The target is a putative snRNP Sm-like protein.

Target sequence: MDQARPLDALNRGRDKRVIIDLKNSKQFIGTLKAFDIHINTVLEDAEERVDGEAKRKLGTVFIRGDTIVSISLEK

Starting nanobody, numbered sequentially along the chain: QVQLQESGGGLVQPGSSLRLSCAASGFTFSSYTMAWVRQAPGKGPEWVSSISDDGSLTWYATSVKGRFSISRDNPSKTLYLQMNSLRPEDSAVYYCARIKNDGDIGHNDYRGQGTQVTVSS

Here is the predicted structure of the unmutated complex.
């Protein structure tokens, strides 16, 4: 039982590169720097991807938790 | 015209406290998430902390959580960073930044000139 709660999963990803998929099908790759109980997240060195391709580099981004479908580690 | 002016930096000893201020003008301050970002010589920018537009939510980088406290006073259009238990690795230029919401995400669109914080023994 590796994960009991979403916040425990996020703690394992802190300071690592993550992939965040949004409800609008956009994807963001960046270093997970912070999150809260609502899964609002802060990424550093973030990049927006559409259809697997980089579209823009954004630096530091804030993503509202209610827009997130999934968060996974970048391999 | 958006203006952000940081102040309150200085040279202090490890373990000391400093309070940074950021005076904002030229925009509706109470409508924006605000952030502190710092940059040490030879390093890229490092996000430190953010605070929501009404002050109800705050976020901190792991390196400062428990030591730094972000706050804002919307009537005076001022953002603050209380820095306690300062360490040499906290030495940097600290910038106040405004977060632009583009519908999906927020990102920095303006920052000030910065205020230097130097922590040395």
């Amino acid at each position: 039982m590796d994960q009991a709660r979403p916040l425990d999963a996020l703690n394992r990803g802190r300071d690592k590169r993550v992939i965040i998929d949004l409800k609008n099908s956009k994807q963001f790759i960046g270093t997970l720097k912070a999150f809260d109980i609502h899964i609002n997240t802060v990424l550093e060195d973030a990049e927006e991807r559409v259809d697997g391709e980089a579209k823009r580099k954004l630096g530091t981004v804030f993503i509202r938790g209610d827009t997130i479908v999934s968060i996974s580690l970048e391999k | 015209q958006v203006q952000l002016q940081e102040s309150g930096g200085g040279l202090v000893q490890p373990g000391s406290s400093l309070r940074l201020s950021c005076a904002a003008s030229g925009f509706t301050f109470s409508s924006y998430t605000m952030a502190w970002v710092r940059q040490a010589p030879g390093k890229g920018p490092e996000w430190v902390s953010s605070i929501s537009d009404d002050g109800s939510l705050t976020w901190y980088a792991t390196s400062v959580k428990g030591r730094f406290s972000i706050s804002r006073d919307n009537p005076s259009k001022t953002l603050y960073l209380q820095m306690n238990s300062l360490r040499p690795e906290d030495s940097a230029v600290y910038y106040c930044a405004r977060i632009k919401n583009d519908g999906d995400i927020g990102h920095n669109d303006y920052r000030g000139q910065g205020t230097q914080v130097t922590v040395s023994s």

All structures and binding effects here are computed predictions, not measurements.

The binder's Gly106, in CDR3, makes a backbone-to-backbone hydrogen bond with target Phe62. What does Gly106→Asn do?

Result: It is predicted to weaken binding, and no reliable pose emerges. There may be little room for a side chain where the backbones meet. The starting design remains the reference, the best so far.

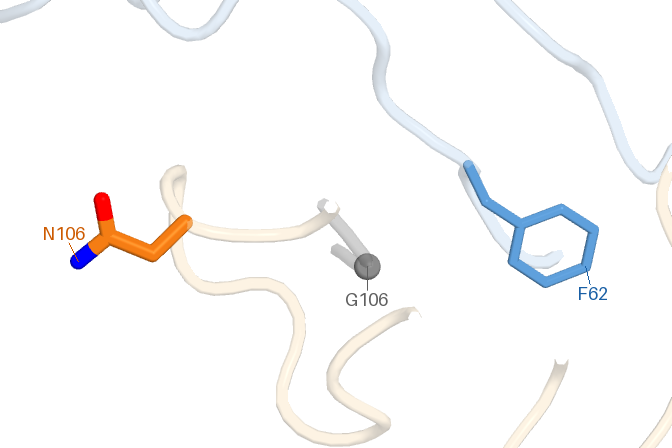
Gly106→Asn laid onto the reference pose near target Phe62, with old side chains gray, new ones orange and target residues blue. These views use one predicted model apiece and draw its polar contacts as dashes; the discussion ignores those that don't recur across predictions.

Binder Asp104 hydrogen-bonds to target Asn24 and forms a salt bridge with Lys26, while Ile105 rests against target Phe28, Leu58, Val61 and Ile63. Binder Asn101 has no steady contact, and Asn108 grazes target Thr60. How do Asn101→Pro, Asp104→Ile, Ile105→Val and Asn108→Phe fare together?

Result: They are predicted to destabilize the complex. The pose is uncertain, and no single mutation can be blamed.

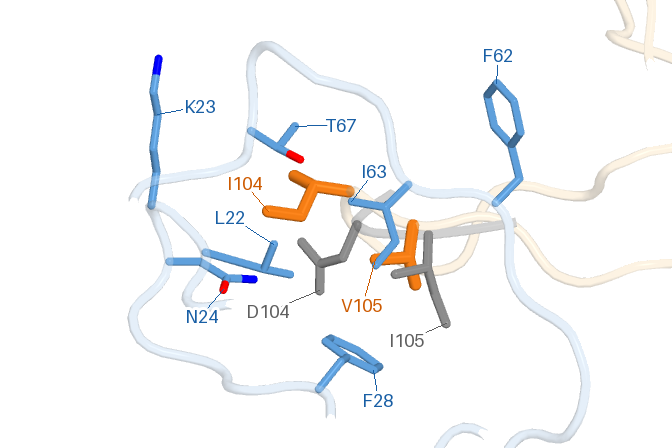
Ile105→Val and Asp104→Ile near target Asn24, Phe28 and Ile63.

Binder Leu57, in CDR2, brushes target Asp36 and Asn40. What if Leu57→Lys accompanies Asp104→Gly, Ile105→Phe and Gly106→Ala at the CDR3 contacts?

Result: Weaker binding is predicted, with no dependable pose. Altering three neighboring contact residues may unseat the loop.

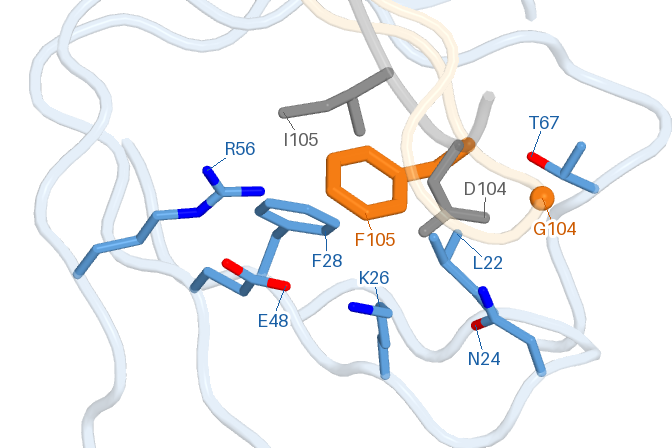
Ile105→Phe and Asp104→Gly near target Asn24, Lys26 and Phe28.

Binder Trp59, in CDR2, lies against target Asp36, Asn40 and Phe62 and hydrogen-bonds to Asp36. What follows from Trp59→Gln?

Result: Predicted binding is about unchanged, and the reference stays. Gln59 hydrogen-bonds to the backbone of target Asn40, and binder framework residue Trp47 gains contact with Phe62, perhaps offsetting the lost ring.

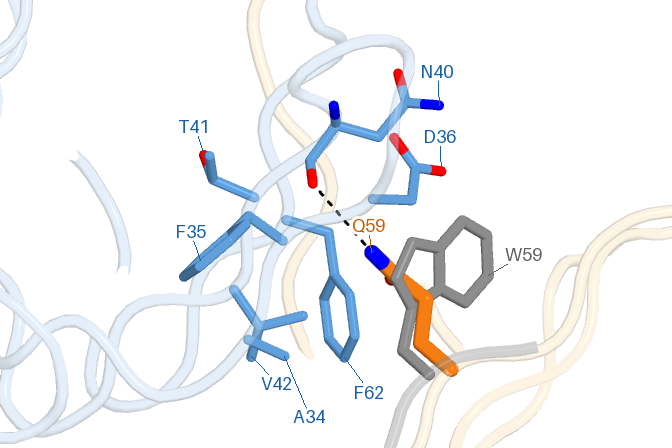
Trp59→Gln near target Asp36, Asn40 and Phe62.

Binder His107 skims target Leu58, Thr60 and Val61. What happens when His107→Asn joins Asp104→Ile, Ile105→Ala and Asn108→Tyr?

Result: This mutant is predicted to destabilize the complex and cannot be placed reliably. Losing the polar contacts at 104 and the bulk at 105 could both contribute.

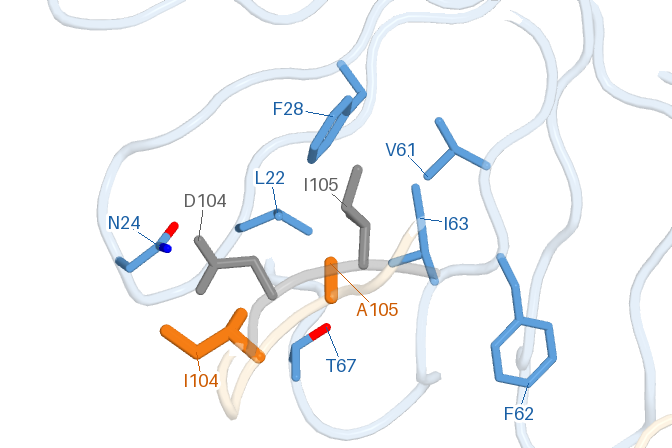
Ile105→Ala and Asp104→Ile near target Asn24, Phe28 and Val61.

What about changing only that lightly engaged histidine, with His107→Thr?

Result: The mutation is predicted to strengthen binding, and this mutant becomes the reference. Thr107 only grazes target Thr60 and Val61, while binder Leu57 gains contact with target His38. The local contacts do not explain the gain, though threonine may suit the loop's shape.

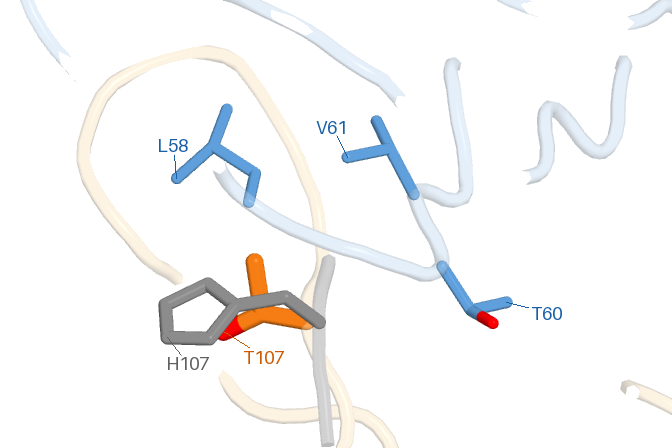
His107→Thr near target Leu58, Thr60 and Val61.

Next door, binder Asn108 makes only glancing contact with target Thr60. What does Asn108→Tyr do alone?

Result: It is predicted to weaken binding sharply. Without a trustworthy pose, contacts cannot say why.

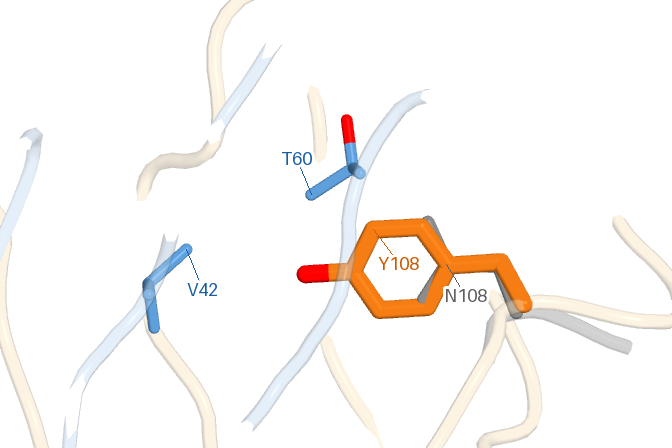
Asn108→Tyr near target Val42 and Thr60.

Binder Trp59 now touches target Ala34, Phe35, Asp36 and Phe62, still hydrogen-bonding to Asp36. How does Trp59→Gln fare alongside Thr107?

Result: Here it is predicted to destabilize the complex. Gln59 again bonds to the target's Asn40 backbone and binder Trp47 reaches Phe62, but Leu57 loses target His38. The new contacts apparently fall short of replacing the old.

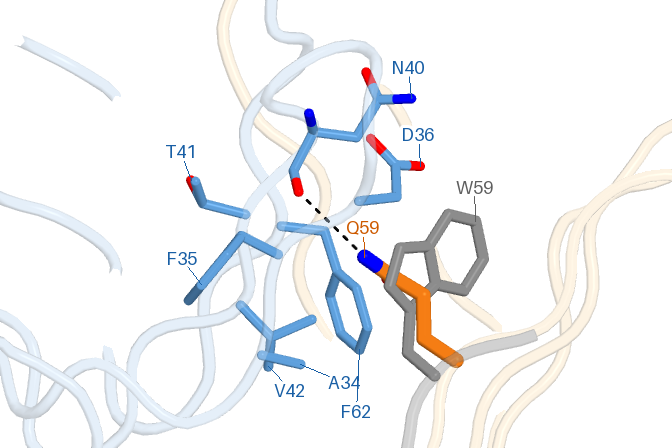
Trp59→Gln near target Ala34, Phe35, Asp36 and Asn40.

Binder Asp104 hydrogen-bonds to target Asn24 and pairs with Lys26. What is the effect of Asp104→Ile by itself?

Result: Much weaker binding is predicted, and the pose is unresolved. Isoleucine's side chain offers neither charge nor hydrogen bonds, which probably matters beside these polar partners.

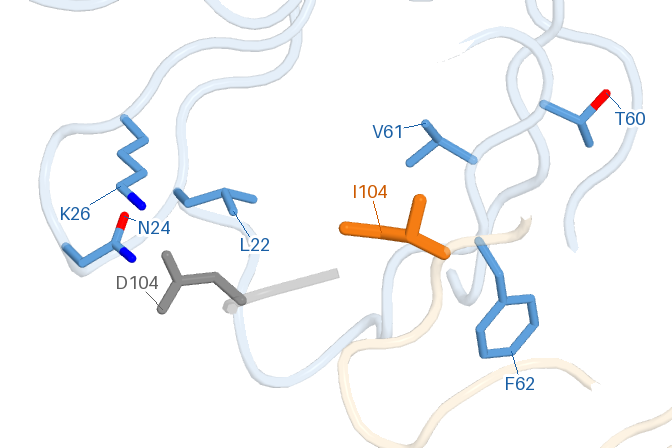
Asp104→Ile laid onto the reference pose near target Leu22, Asn24 and Lys26.

Suppose Trp59→Asn, Asp104→His, Gly106→Met and Thr107→Tyr come together, at residues touching target Asp36, Asn24, Phe62 and, faintly, Thr60, respectively. What then?

Result: The set is predicted to destabilize the complex greatly, leaving no credible pose. Three larger side chains may crowd CDR3.

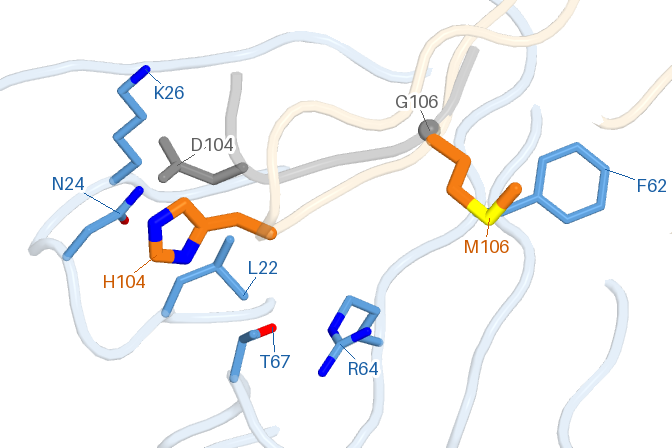
Asp104→His and Gly106→Met near target Asn24, Lys26 and Phe62.

Binder Ile99, in CDR3, leans on target Phe62. How does Ile99→Val fare with Asp104→Ile, Ile105→Val and Thr107→Asn farther along the loop?

Result: Binding is predicted to weaken severely, with no settled pose. Asp104→Ile was very damaging alone and could be enough to explain this.

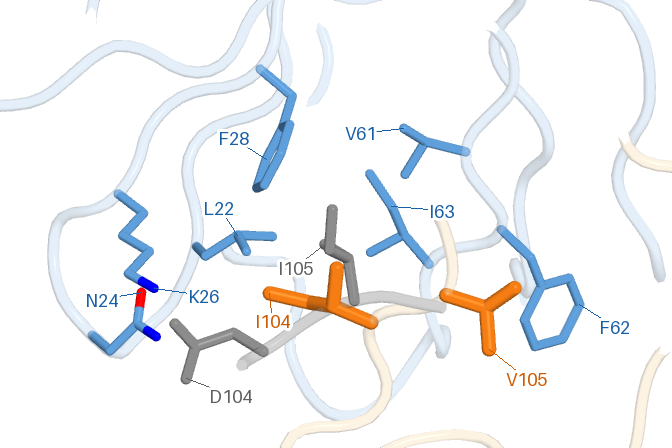
Ile105→Val and Asp104→Ile near target Asn24, Lys26 and Phe28.

Binder Ile105 sits against the target's strand residues Phe28, Val61 and Ile63. What does Ile105→Tyr bring?

Result: It is predicted to destabilize the complex markedly, and the binder's placement is uncertain. A large ring with a polar tip may fit this hydrophobic patch poorly.

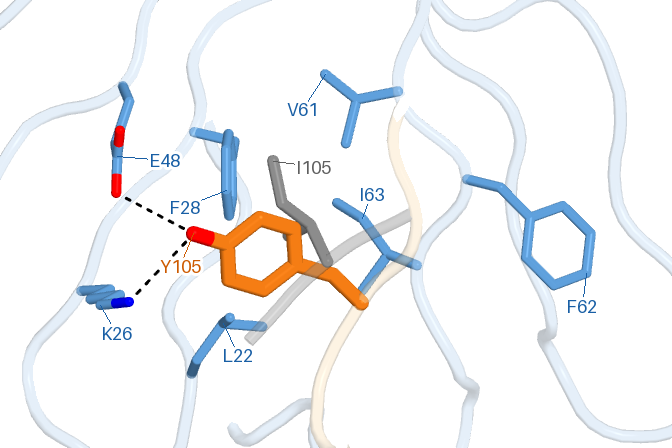
Ile105→Tyr near target Phe28, Val61 and Ile63.

Binder Lys100 has no lasting target contact. What if Lys100→Arg is combined with Asp104→Asn, Ile105→Val and Asn108→Phe, at positions facing target Asn24, Phe28 and Thr60?

Result: The combination is predicted to weaken binding greatly, with no clear pose. Lost charge and reduced packing are plausible causes, but neither is isolated.

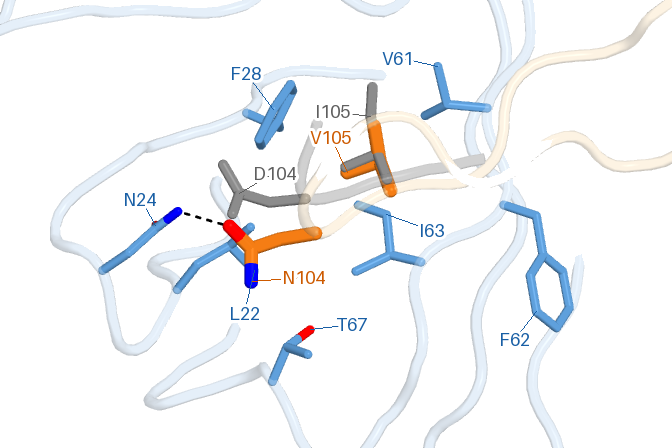
Ile105→Val and Asp104→Asn near target Asn24, Phe28 and Ile63.

Binder Gly106 still pairs its backbone with that of target Phe62. How does Gly106→Gln fare?

Result: Strong destabilization of the complex is predicted, without a reliable pose. As with asparagine, the likely problem is limited space or a backbone shape that favors glycine.

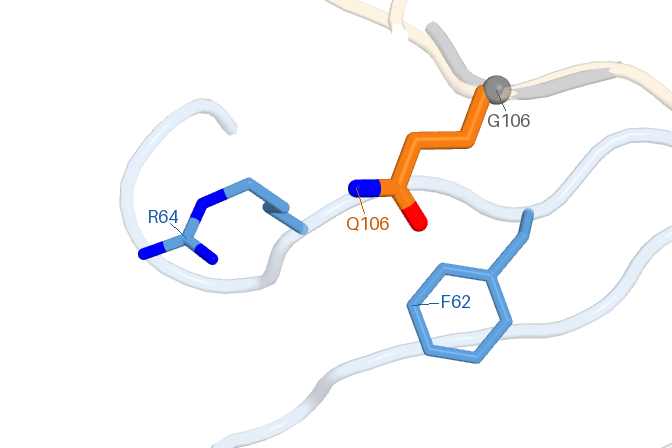
Gly106→Gln near target Phe62 and Arg64.

In CDR1, binder Thr33 makes no consistent contact with the target. What does Thr33→Met do?

Result: It is predicted to stabilize the complex and joins Thr107 in the reference. Met33 reaches target Phe62. This nonpolar contact seems to outweigh those lost between binder Leu57, Trp59 and Thr62 and target His38, Phe35 and Asp15, respectively.

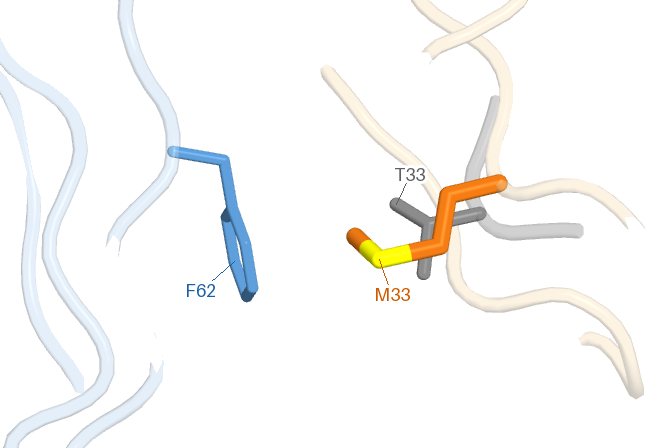
Thr33→Met near target Phe62.

With Met33 present, binder Trp59 touches target Ala34, Asp36, Asn40 and Phe62 and keeps its hydrogen bond to Asp36. What does Trp59→Gln do here?

Result: It is predicted to weaken binding greatly. Gln59 bonds to the target's Asn40 backbone, and binder Trp47, Ser50 and Ile99 close in on Phe62. Losing the broad ring may be costly, but the contacts do not explain the size of the drop.

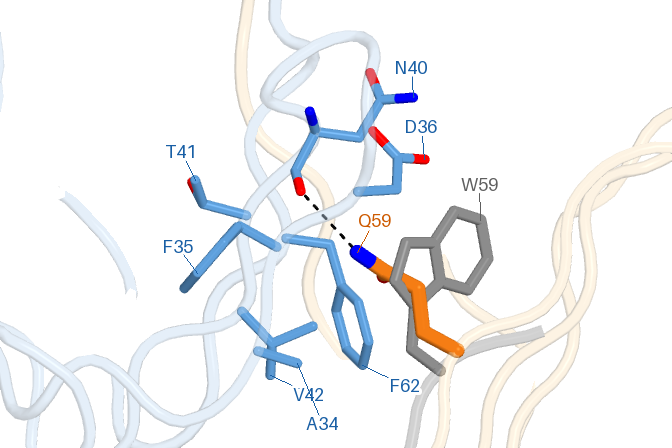
Trp59→Gln near target Ala34, Asp36, Asn40 and Phe62.

In the same reference, binder Ile99 grazes target Phe62, Asn101 has no steady partner, and Asn108 rests on target Thr60. What if Trp59→Gln comes with Ile99→Val, Asn101→Phe and Asn108→Tyr?

Result: Together they are predicted to strengthen binding, and all four enter the reference. Gln59 touches target Ala34 and bonds to the Asn40 backbone. Binder Val99, Phe101, Tyr108, Trp47 and Ser50 all meet target Phe62, with Phe101 also against Arg64 and Tyr108 against Thr60. Binder Asp102 loses its salt bridge to target Arg56.

Enclosing Phe62 probably drives the gain, although no single mutation can take the credit. Trp59→Gln and Asn108→Tyr have each been unfavorable alone, so their effects appear to depend on their neighbors.

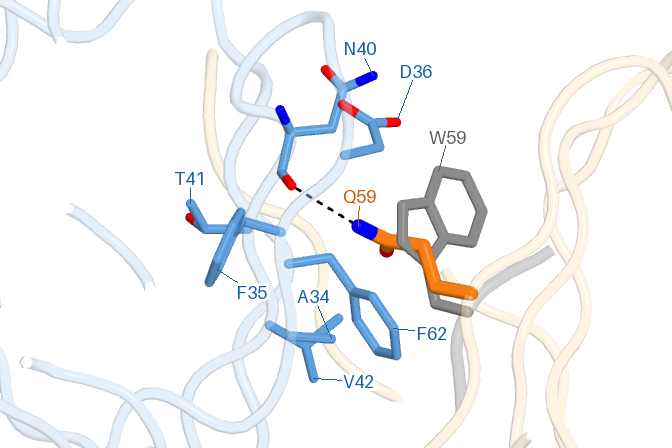
Trp59→Gln, one of four mutations, near target Ala34, Asn40 and Phe62.

Binder Ser50 now contacts target Phe62, Leu57 meets His38, Gln59 bonds to Asn40, and Ile105 keeps its hydrophobic patch. What comes of Ser50→Leu, Leu57→Gln, Gln59→Glu and Ile105→Phe?

Result: They are predicted to destabilize the complex substantially. Leu50 touches target Phe62, but binder Met33 loses it. Gln57 only brushes target Asp36, and Glu59 brings a like charge near that aspartate. Phe105 contacts target Phe28, Leu58 and Val61 but misses Ile63. Repulsion and disturbed packing may both contribute.

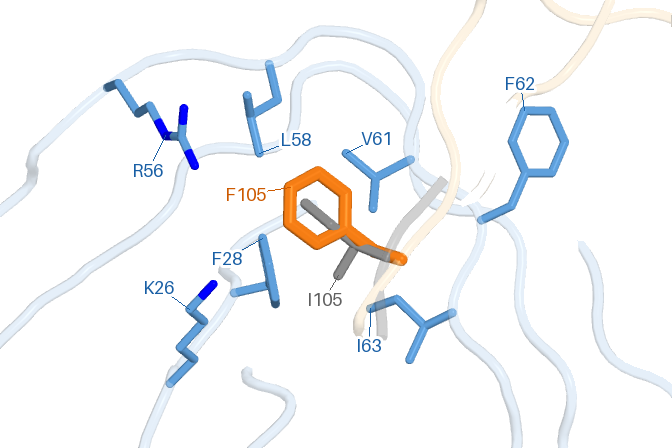
Ile105→Phe near target Phe28, Leu58, Val61 and Ile63.

Binder Asp104 now lies against target Leu22 and hydrogen-bonds to Asn24. What does lengthening it with Asp104→Glu do?

Result: Predicted binding is essentially unchanged, so the reference keeps aspartate. Glu104 retains both contacts, touches target Thr67 and forms a backbone-to-backbone hydrogen bond with Arg64. Either acidic side chain seems to serve.

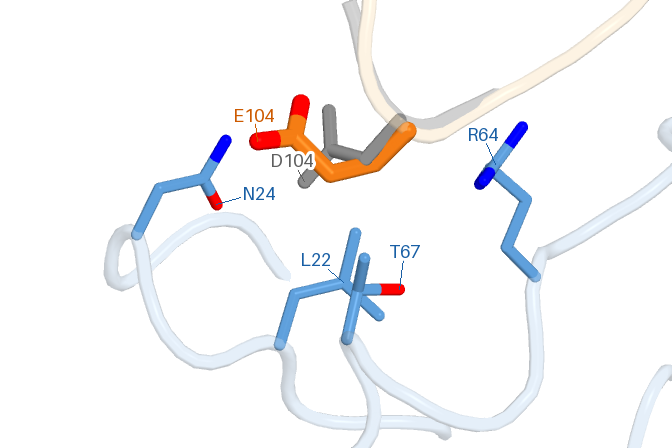
Asp104→Glu near target Leu22, Asn24, Arg64 and Thr67.

The best design carries Thr33→Met, Trp59→Gln, Ile99→Val, Asn101→Phe, His107→Thr and Asn108→Tyr, and is predicted to bind far more strongly than the start.

Final sequence: QVQLQESGGGLVQPGSSLRLSCAASGFTFSSYMMAWVRQAPGKGPEWVSSISDDGSLTQYATSVKGRFSISRDNPSKTLYLQMNSLRPEDSAVYYCARVKFDGDIGTYDYRGQGTQVTVSS

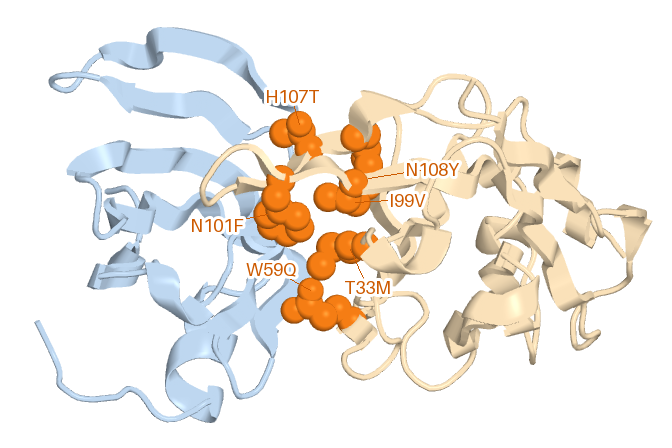
The final complex, with the target pale blue, the binder pale orange and side chains that differ from the start as orange spheres.

What, then, does this target want? The predictions favor a binder that surrounds target Phe62 with largely nonpolar and aromatic side chains, here Met33, Trp47, Val99, Phe101 and Tyr108. In CDR3 they favor glycine at 106 for backbone pairing, isoleucine at 105 against target Phe28, Val61 and Ile63, an acidic residue at 104 that hydrogen-bonds to target Asn24, and threonine over histidine at 107.

They disfavor larger residues at binder position 106, aromatic rings at 105, isoleucine at 104 and, more tentatively, negative charge near target Asp36. Binder Gln59 and Tyr108 are favored only as part of the set with Val99 and Phe101, so those four are best kept together.